Student: What is the target, and where is its site?

Tutor: It is a bacterial flagellar protein of the FlbD family. The site combines a helical surface with neighbouring strands and loops. In this discussion, structures and binding effects alike are computed, not measured.

Student: The target sequence is: MIELTKIDGEKILVNADEIETVESAFDTTITLKSGRKIIVKENKTLIAELVILYKRECNKGLFRDEQ

The starting binder, a nanobody, is: QVQLVESGGGLVQAGGSLRLSCAVSGRTFSDLIMGWFRQAPGKEREFVAGITPSGRASYVADSAKGRFTISRDNAKNSVYLQMDSLKPEDTALYYCAARDISASSNLLDPNSYDYWGQGTQVTVSS

In silico complex, binder last:
């Protein structure tokens, strides 16, 4: 899950694996695989980086057992 | 013991520029989300700018967009806020803040940041 900010200021958790497209114009529109659309403040470059960081954190659990 | 030390604040005339710096120690800097926040007297702490660990993505609050630029130098363990075209409304105590990466990380929310500096005063006179 990544946490984003809707245009009204409300925070939401979004399942990174359910994101289909992210389109930025004046606002950023996330289209989920379900077809549901979410409008957020974060730009598409930031969302892409947050997804990468989330996936890296998920993988650290494997390497933590080796420590 | 994570330490954040801000510098570069001061008094400047409207239209002027300042560059704030924040030196970070006690944690692997390249693993931290970094942010700048500000608080004017009688107001709540407000997000100014945030930057991802790699420095490839950043976000600047609407009130500062086009005027402020956040950057980081991972070799120097430092994050910067370049403030141009300053206005009296920018007068505030500016805080450097940091957070480890987690599933609940939000660059815009002060409650998502675990480590805070003491702040550096920026005063913009007309």
């Amino acid at each position: 899950m990544i946490e984003l900010t809707k245009i009204d200021g409300e925070k939401i958790l979004v399942n990174a694996d359910e994101i289909e497209t992210v389109e930025s114009a004046f606002d950023t529109t996330i289209t989920l695989k379900s077809g549901r659309k979410i409008i957020v403040k974060e730009n598409k470059t930031l969302i892409a980086e947050l997804v990468i960081l989330y996936k890296r954190e998920c993988n650290k659990g494997l390497f933590r057992d080796e420590q | 013991q994570v330490q954040l030390v801000e510098s570069g604040g001061g008094l400047v005339q409207a239209g002027g520029s300042l560059r704030l710096s924040c030196a970070v120690s006690g944690r692997t800097f390249s693993d931290l989300i970094m942010g700048w926040f500000r608080q004017a007297p009688g107001k709540e702490r407000e997000f100014v700018a945030g930057i991802t660990p790699s420095g490839r993505a950043s976000y600047v609050a609407d009130s500062a967009k086009g005027r402020f630029t956040i950057s980081r130098d991972n070799a120097k363990n430092s994050v910067y806020l370049q403030m141009d075209s300053l206005k009296p409304e920018d007068t505030a105590l500016y805080y450097c803040a940091a957070r480890d990466i987690s599933a609940s990380s939000n660059l815009l929310d002060p409650n998502s940041y675990d480590y805070w500096g003491q702040g550096t005063q920026v005063t913009v006179s007309s």

With each chain numbered sequentially, what does the binder's Ser58Lys + Ile101Arg + Asn106Tyr do?

Tutor: Position 58 is in the CDR2 loop and the others are in CDR3. The starting design has no reliable placement on the target, so the old residues have no known partners. The variant comes out behind in the prediction. It too lacks a dependable placement, leaving the loss unexplained.

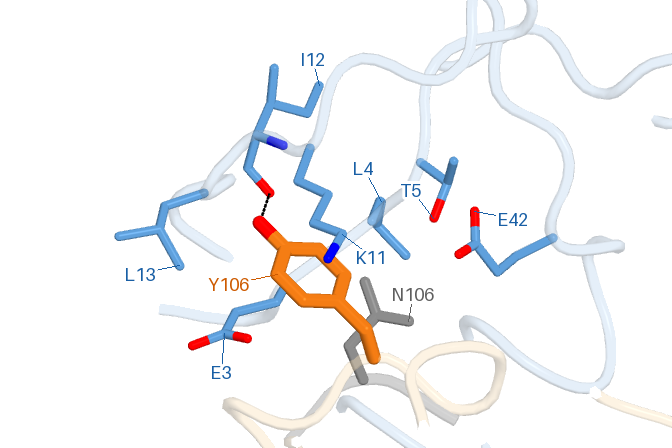
Asn106Tyr is shown near target Glu3, Thr5 and Lys11, with the old side chain gray, the new one orange and target residues blue. Each close-up shows one of several predicted models, with close polar atoms joined by dashes; the description keeps to bonds found in a majority of the models.

Student: What about Ser58Glu + Ala103Asn + Asp109Trp?

Tutor: These span the same loops, again without known partners. Predicted binding is weaker than for the start. No trustworthy interface emerges, so no single substitution can be blamed.

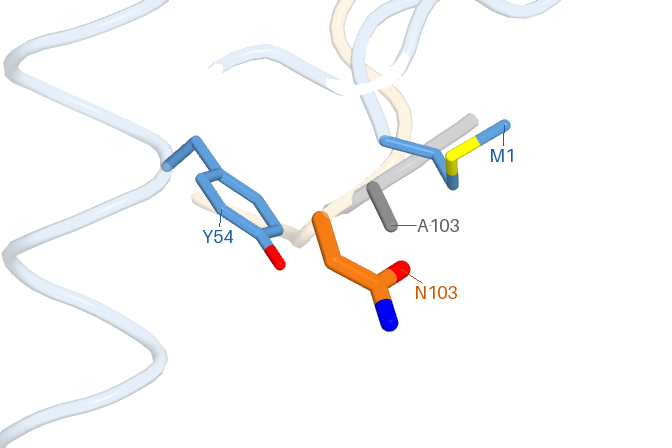
Ala103Asn is shown with target Met1 and Tyr54.

Student: And Ala57Lys in CDR2, as part of Ala57Lys + Ser104Tyr + Leu107Phe?

Tutor: Like Ala57, the CDR3 residues have no established contacts. This step scores below the start. All three side chains grow, but with the binder's position unresolved, I cannot say whether size matters.

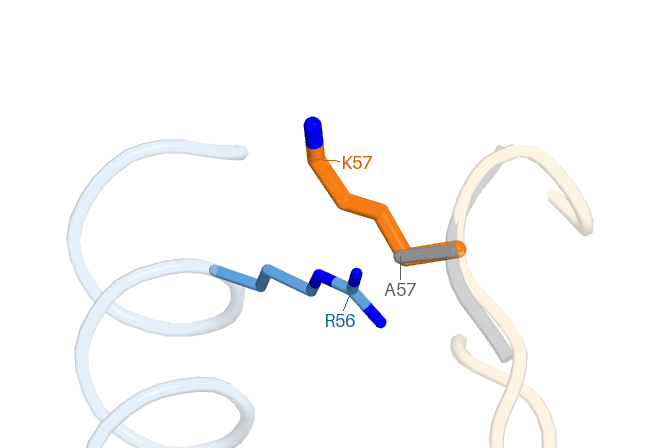
Ala57Lys is shown with target Arg56, the old binder laid onto the new pose.

Student: How does Ala57Gly + Ser58Thr + Ser104Lys compare?

Tutor: From the same uncertain footing, the prediction is about level. The variant finds no clear binding position either, and the start remains the running best.

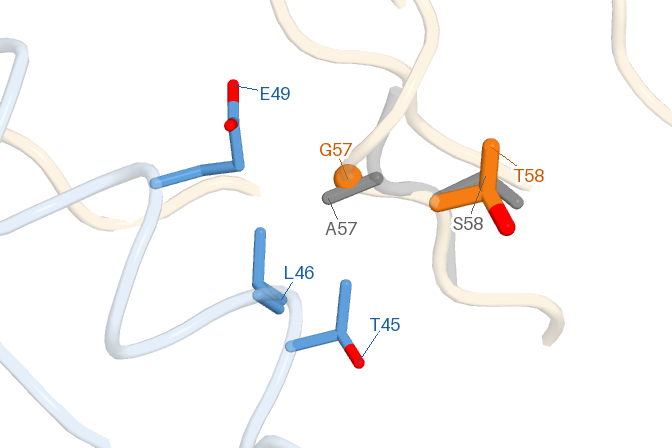
Ala57Gly + Ser58Thr is shown with target Thr45, Leu46 and Glu49.

Student: What happens with Tyr59Gly alone?

Tutor: This removes an aromatic side chain from CDR2, one with no assigned partner. Predicted binding is weaker. Glycine may give up useful surface or loosen the loop, though there is no firm model to check that against.

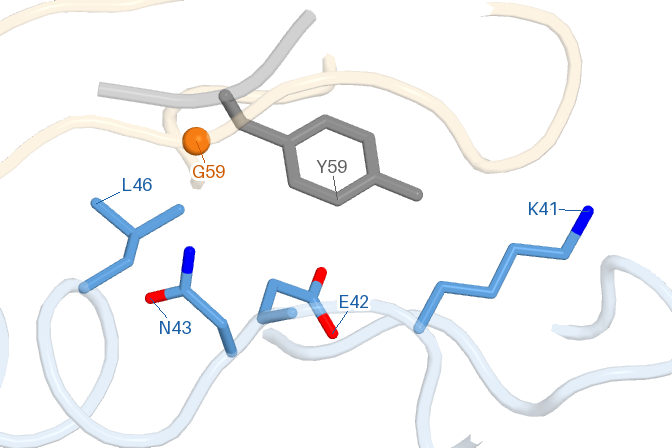
Tyr59Gly is shown with target Lys41, Glu42, Asn43 and Leu46.

Student: And Leu107Trp in CDR3?

Tutor: What Leu107 touches is also unknown. Tryptophan comes out behind in the prediction, without a settled interface. Phenylalanine here was part of a losing step too, so a large ring may fit poorly.

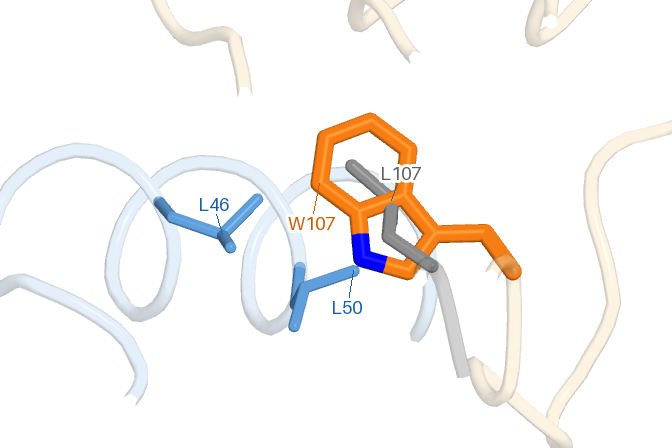
Leu107Trp is shown with target Leu46 and Leu50.

Student: What does Ile101Asp + Ala103Glu + Asn106Leu do?

Tutor: It adds acidic groups and a leucine to CDR3, at positions with no defined contacts. It scores below the start, and the placement stays too uncertain to explain why.

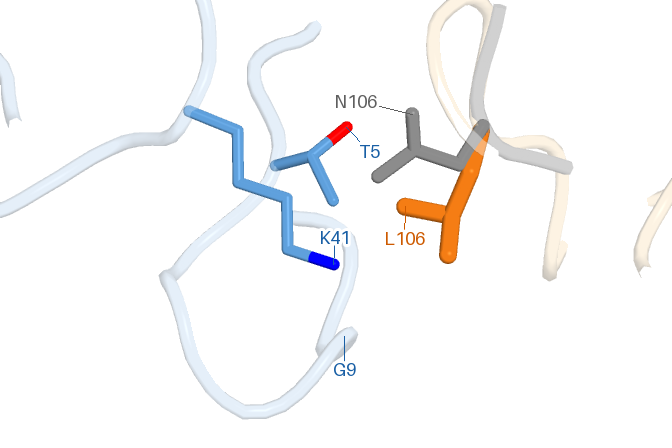
Asn106Leu is shown with target Thr5, Gly9 and Lys41, the old binder laid onto the new pose.

Student: How about Ser58Asn + Arg99Met + Ile101Tyr?

Tutor: None of the old residues has a known partner. Predicted binding is far stronger, and this becomes the running best. A credible interface appears, with Tyr101 lying against the target's helical Leu53, Tyr54 and Glu57. Asn58 makes a backbone hydrogen bond to target Asn43, while Met99 has no lasting target contact. A broad ring plausibly suits that partly hydrophobic patch, but the three substitutions share the credit.

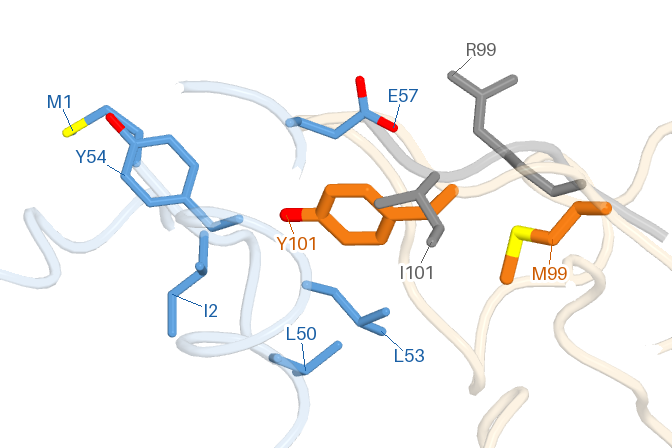
Ile101Tyr + Arg99Met is shown with target residues including Leu50, Leu53, Tyr54 and Glu57.

Student: On that design, what does Tyr59Glu do?

Tutor: Tyr59 rests against Lys41 and Glu42 in a target loop. Glutamate comes out ahead in the prediction and is carried forward. It hydrogen-bonds to target Asn43, including its backbone. Elsewhere, binder Tyr101 gains a hydrogen bond to the backbone of target Tyr54, and binder Leu108 meets target Glu42. Since this substitution stands alone, the gain is its own, probably because a carboxylate readily accepts the loop's hydrogen bonds.

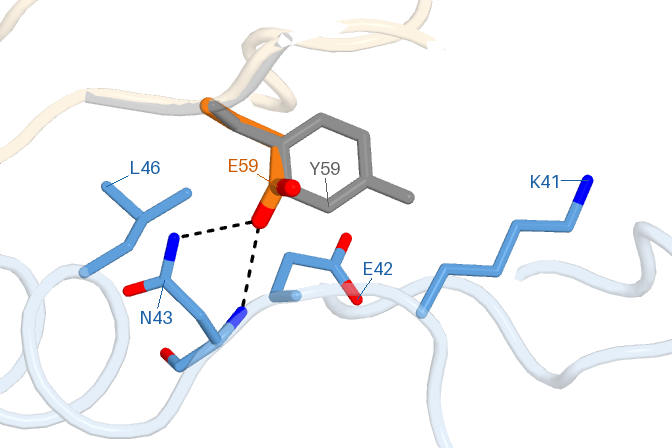
Tyr59Glu is shown with target Lys41, Glu42, Asn43 and Leu46.

Student: What about Tyr101Glu + Ser104Glu + Ser105Thr?

Tutor: Tyr101 holds the helix contacts just described, while both serines only graze target Glu3. The variant scores far below the running best and has no reliable placement. Losing the ring and bringing negative charge near target Glu57 and Glu3 could each contribute.

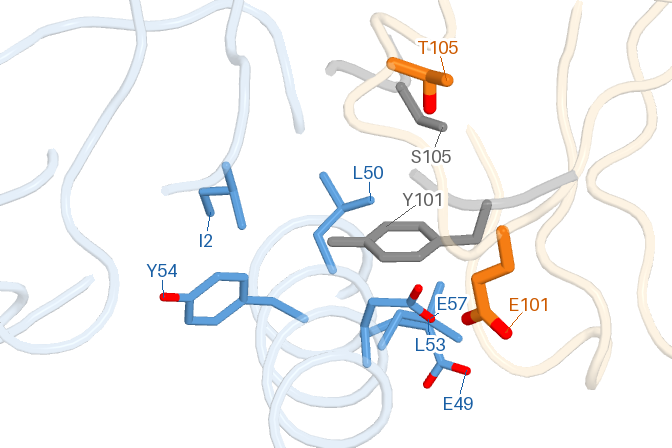
Tyr101Glu + Ser105Thr is shown with target Leu53, Tyr54 and Glu57, the variant laid onto the earlier design's pose.

Student: And Ser54Met + Tyr101Glu + Asp109Ala?

Tutor: Tyr101 is again on the helix. Binder Ser54, in CDR2, hydrogen-bonds to target Glu49. Asp109 touches and forms a salt bridge with target Lys11, though it also lies near the like-charged Glu3. Predicted binding is much weaker, and the defined interface disappears. Tyr101Glu is common to both of these large losses, which makes it a suspect, but this step also removes polar partners for Glu49 and Lys11.

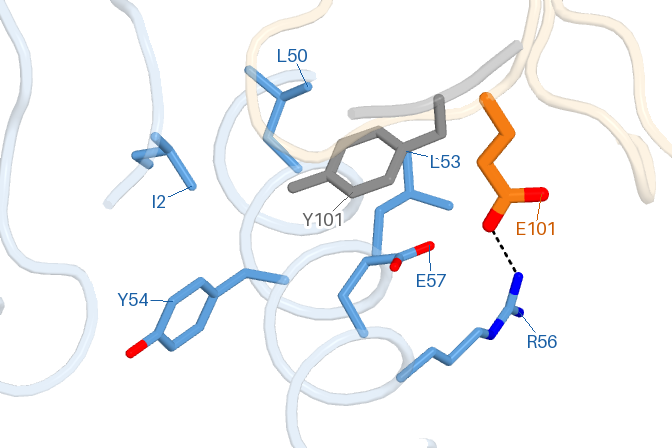
Tyr101Glu is shown with target residues including Leu50, Leu53, Tyr54 and Glu57.

Student: What does Glu59Tyr + Asn106Glu + Asp109Gln give?

Tutor: Glu59 bonds to target Asn43, and Asp109 pairs with Lys11. Asn106 sits against the target strand at Glu3, hydrogen-bonding to it and Thr5. The variant comes out far behind in the prediction, with no dependable placement. Tyr59 was compatible with an interface earlier, so the CDR3 substitutions probably contribute. Glu106 could repel Glu3, and neutral Gln109 cannot form a salt bridge.

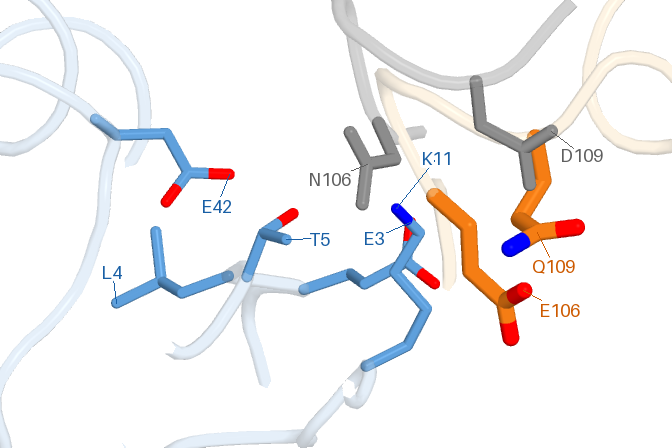
Asn106Glu + Asp109Gln is shown with target Glu3, Thr5, Lys11 and Glu42.

Student: How does Ser54Lys + Ser104His + Ser105Arg fare?

Tutor: Ser54 has its hydrogen bond to target Glu49, and the other serines brush Glu3. This scores below the running best. Lys54 finds no stable partner, His104 only skims target Met1, Glu3 and Leu13, and Arg105 hardly reaches Glu3. Binder Arg56 gains contact with Glu49. Tyr101 picks up target Leu50 but loses Glu57 and its backbone bond to Tyr54. The added positive charge apparently fails to replace well-placed contacts.

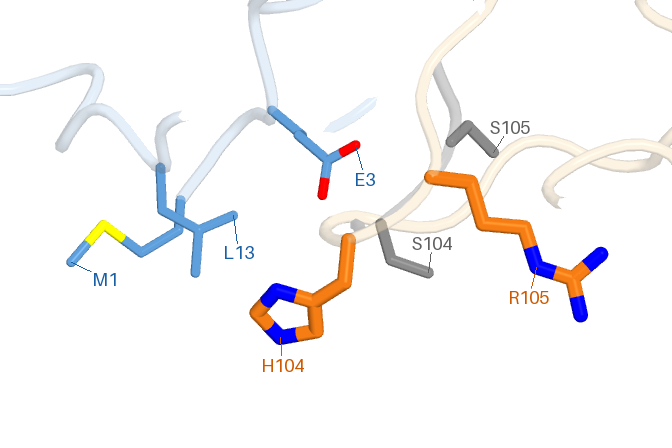
Ser104His + Ser105Arg is shown with target Met1, Glu3 and Leu13.

Student: And Pro53Trp + Glu59Lys + Ser105His?

Tutor: Binder Pro53, in CDR2, lightly touches target Leu53. Glu59 bonds to Asn43, and Ser105 is marginal at Glu3. Predicted binding is far weaker, and the binder's position becomes uncertain. Lysine cannot accept hydrogen bonds as glutamate does, and replacing proline may reshape CDR2, but these effects cannot be separated.

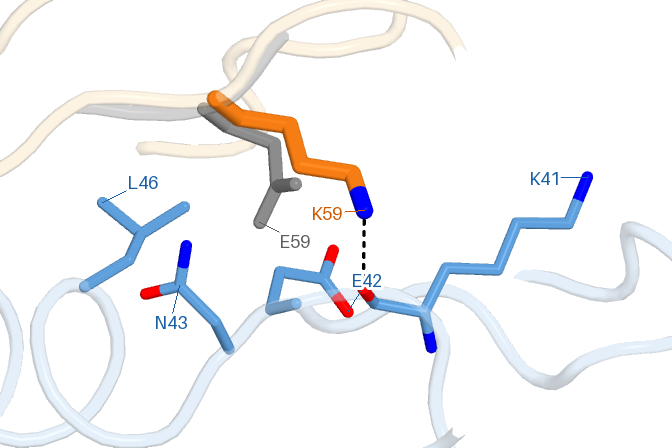
Glu59Lys is shown with target Lys41, Glu42, Asn43 and Leu46.

Student: What about Ala103Phe + Ser104Arg + Leu107Val?

Tutor: Ala103 just grazes target Met1, Ile2 and Glu3, Ser104 brushes Glu3, and Leu107 rests on Leu46. The combination comes out ahead in the prediction and becomes the running best. Phe103 now lies against target Tyr54, Glu57 and Cys58. Arg104 remains peripheral and Val107 keeps the Leu46 contact, while Tyr101 loses its backbone bond to Tyr54. Wider aromatic coverage of the helix is the likeliest explanation, although no variant isolates Phe103.

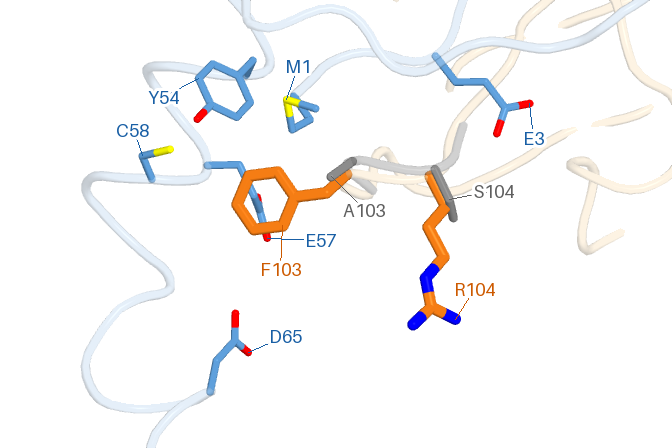
Ala103Phe + Ser104Arg is shown with target residues including Glu3, Tyr54, Glu57 and Cys58.

Student: What does Pro53Tyr do on its own?

Tutor: Pro53 still makes only slight contact with target Leu53. With tyrosine, predicted binding is weaker. The ring does settle against Leu53 and hydrogen-bonds to the target's Arg56. Binder Thr52 gains a hydrogen bond to Glu49, and Tyr101 regains its backbone bond. However, the binder's own Arg56 loses its salt bridge to Glu49, and Glu59 loses contact with target Leu46. The larger residue may shift CDR2, costing more than its new contacts return.

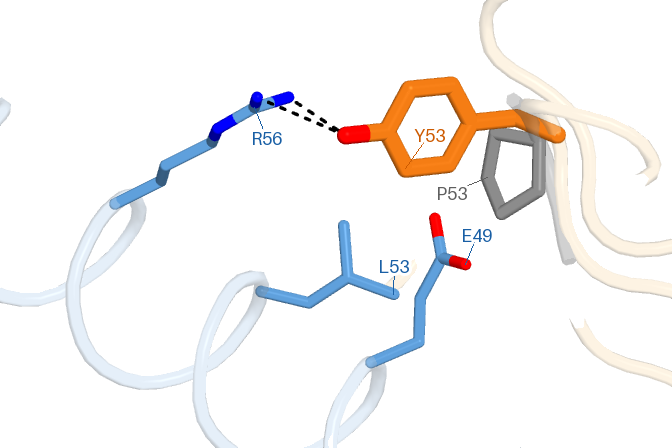
Pro53Tyr is shown with target Glu49, Leu53 and Arg56.

Student: And Thr52Gln + Arg56Asn + Leu108Ala?

Tutor: Binder Thr52 sits against target Glu49, binder Arg56 forms the salt bridge to it, and Leu108 lies on target Lys41 and Glu42. This scores far below the running best, leaving no reliable interface. Removing a charge pair while shrinking a hydrophobic contact is a plausible cause, though the individual shares are unknown.

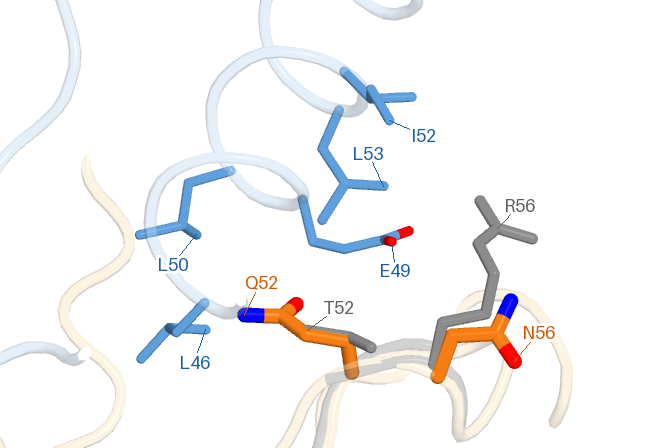
Thr52Gln + Arg56Asn is shown with target Leu46, Glu49 and Leu53, the variant laid onto the earlier design's pose.

Student: Which design is best overall?

Tutor: The one carrying Ser58Asn + Tyr59Glu + Arg99Met + Ile101Tyr + Ala103Phe + Ser104Arg + Leu107Val. It comes out far ahead of the start in the prediction, with moderate confidence in its interface.

Its sequence is: QVQLVESGGGLVQAGGSLRLSCAVSGRTFSDLIMGWFRQAPGKEREFVAGITPSGRANEVADSAKGRFTISRDNAKNSVYLQMDSLKPEDTALYYCAAMDYSFRSNVLDPNSYDYWGQGTQVTVSS

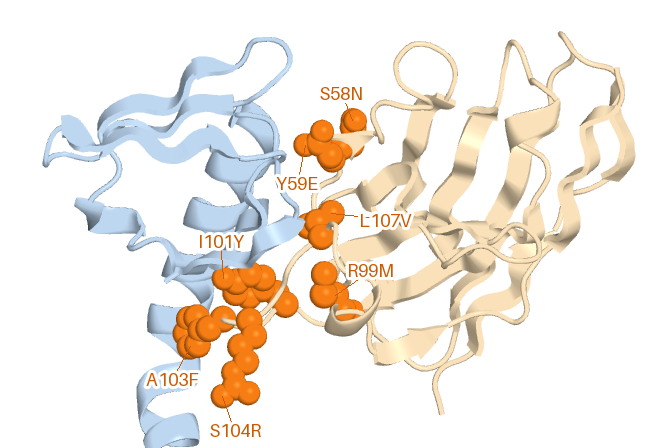
The whole final complex shows the target in pale blue, the binder in pale orange and the side chains that differ from the start as orange spheres.

Student: So what does this target want from a binder?

Tutor: The predictions favor aromatic rings at binder 101 and 103, covering the target helix around Leu53, Tyr54, Glu57 and Cys58. In CDR2, they favor Thr52, Ser54 and positively charged Arg56 around target Glu49, with Ala57 against Thr45 and Glu49. Glutamate at 59 bonds to target Asn43, alongside the backbone bond from binder 58. Its benefit is the only gain traced to a single substitution.

The rest of CDR3 supplies neutral, polar Asn106 for target Glu3 and Thr5, aliphatic residues at 107 and 108 for Leu46 and the Lys41–Glu42 loop, and acidic Asp109 for Lys11. Binder 104 and 105 make little contact.

The predictions disfavor large rings at binder 53 and 107, and glycine at 59. On evidence from combined substitutions only, they also argue against charge at 101, lysine at 59, long side chains at 54, and removing the salt bridges to target Glu49 or Lys11.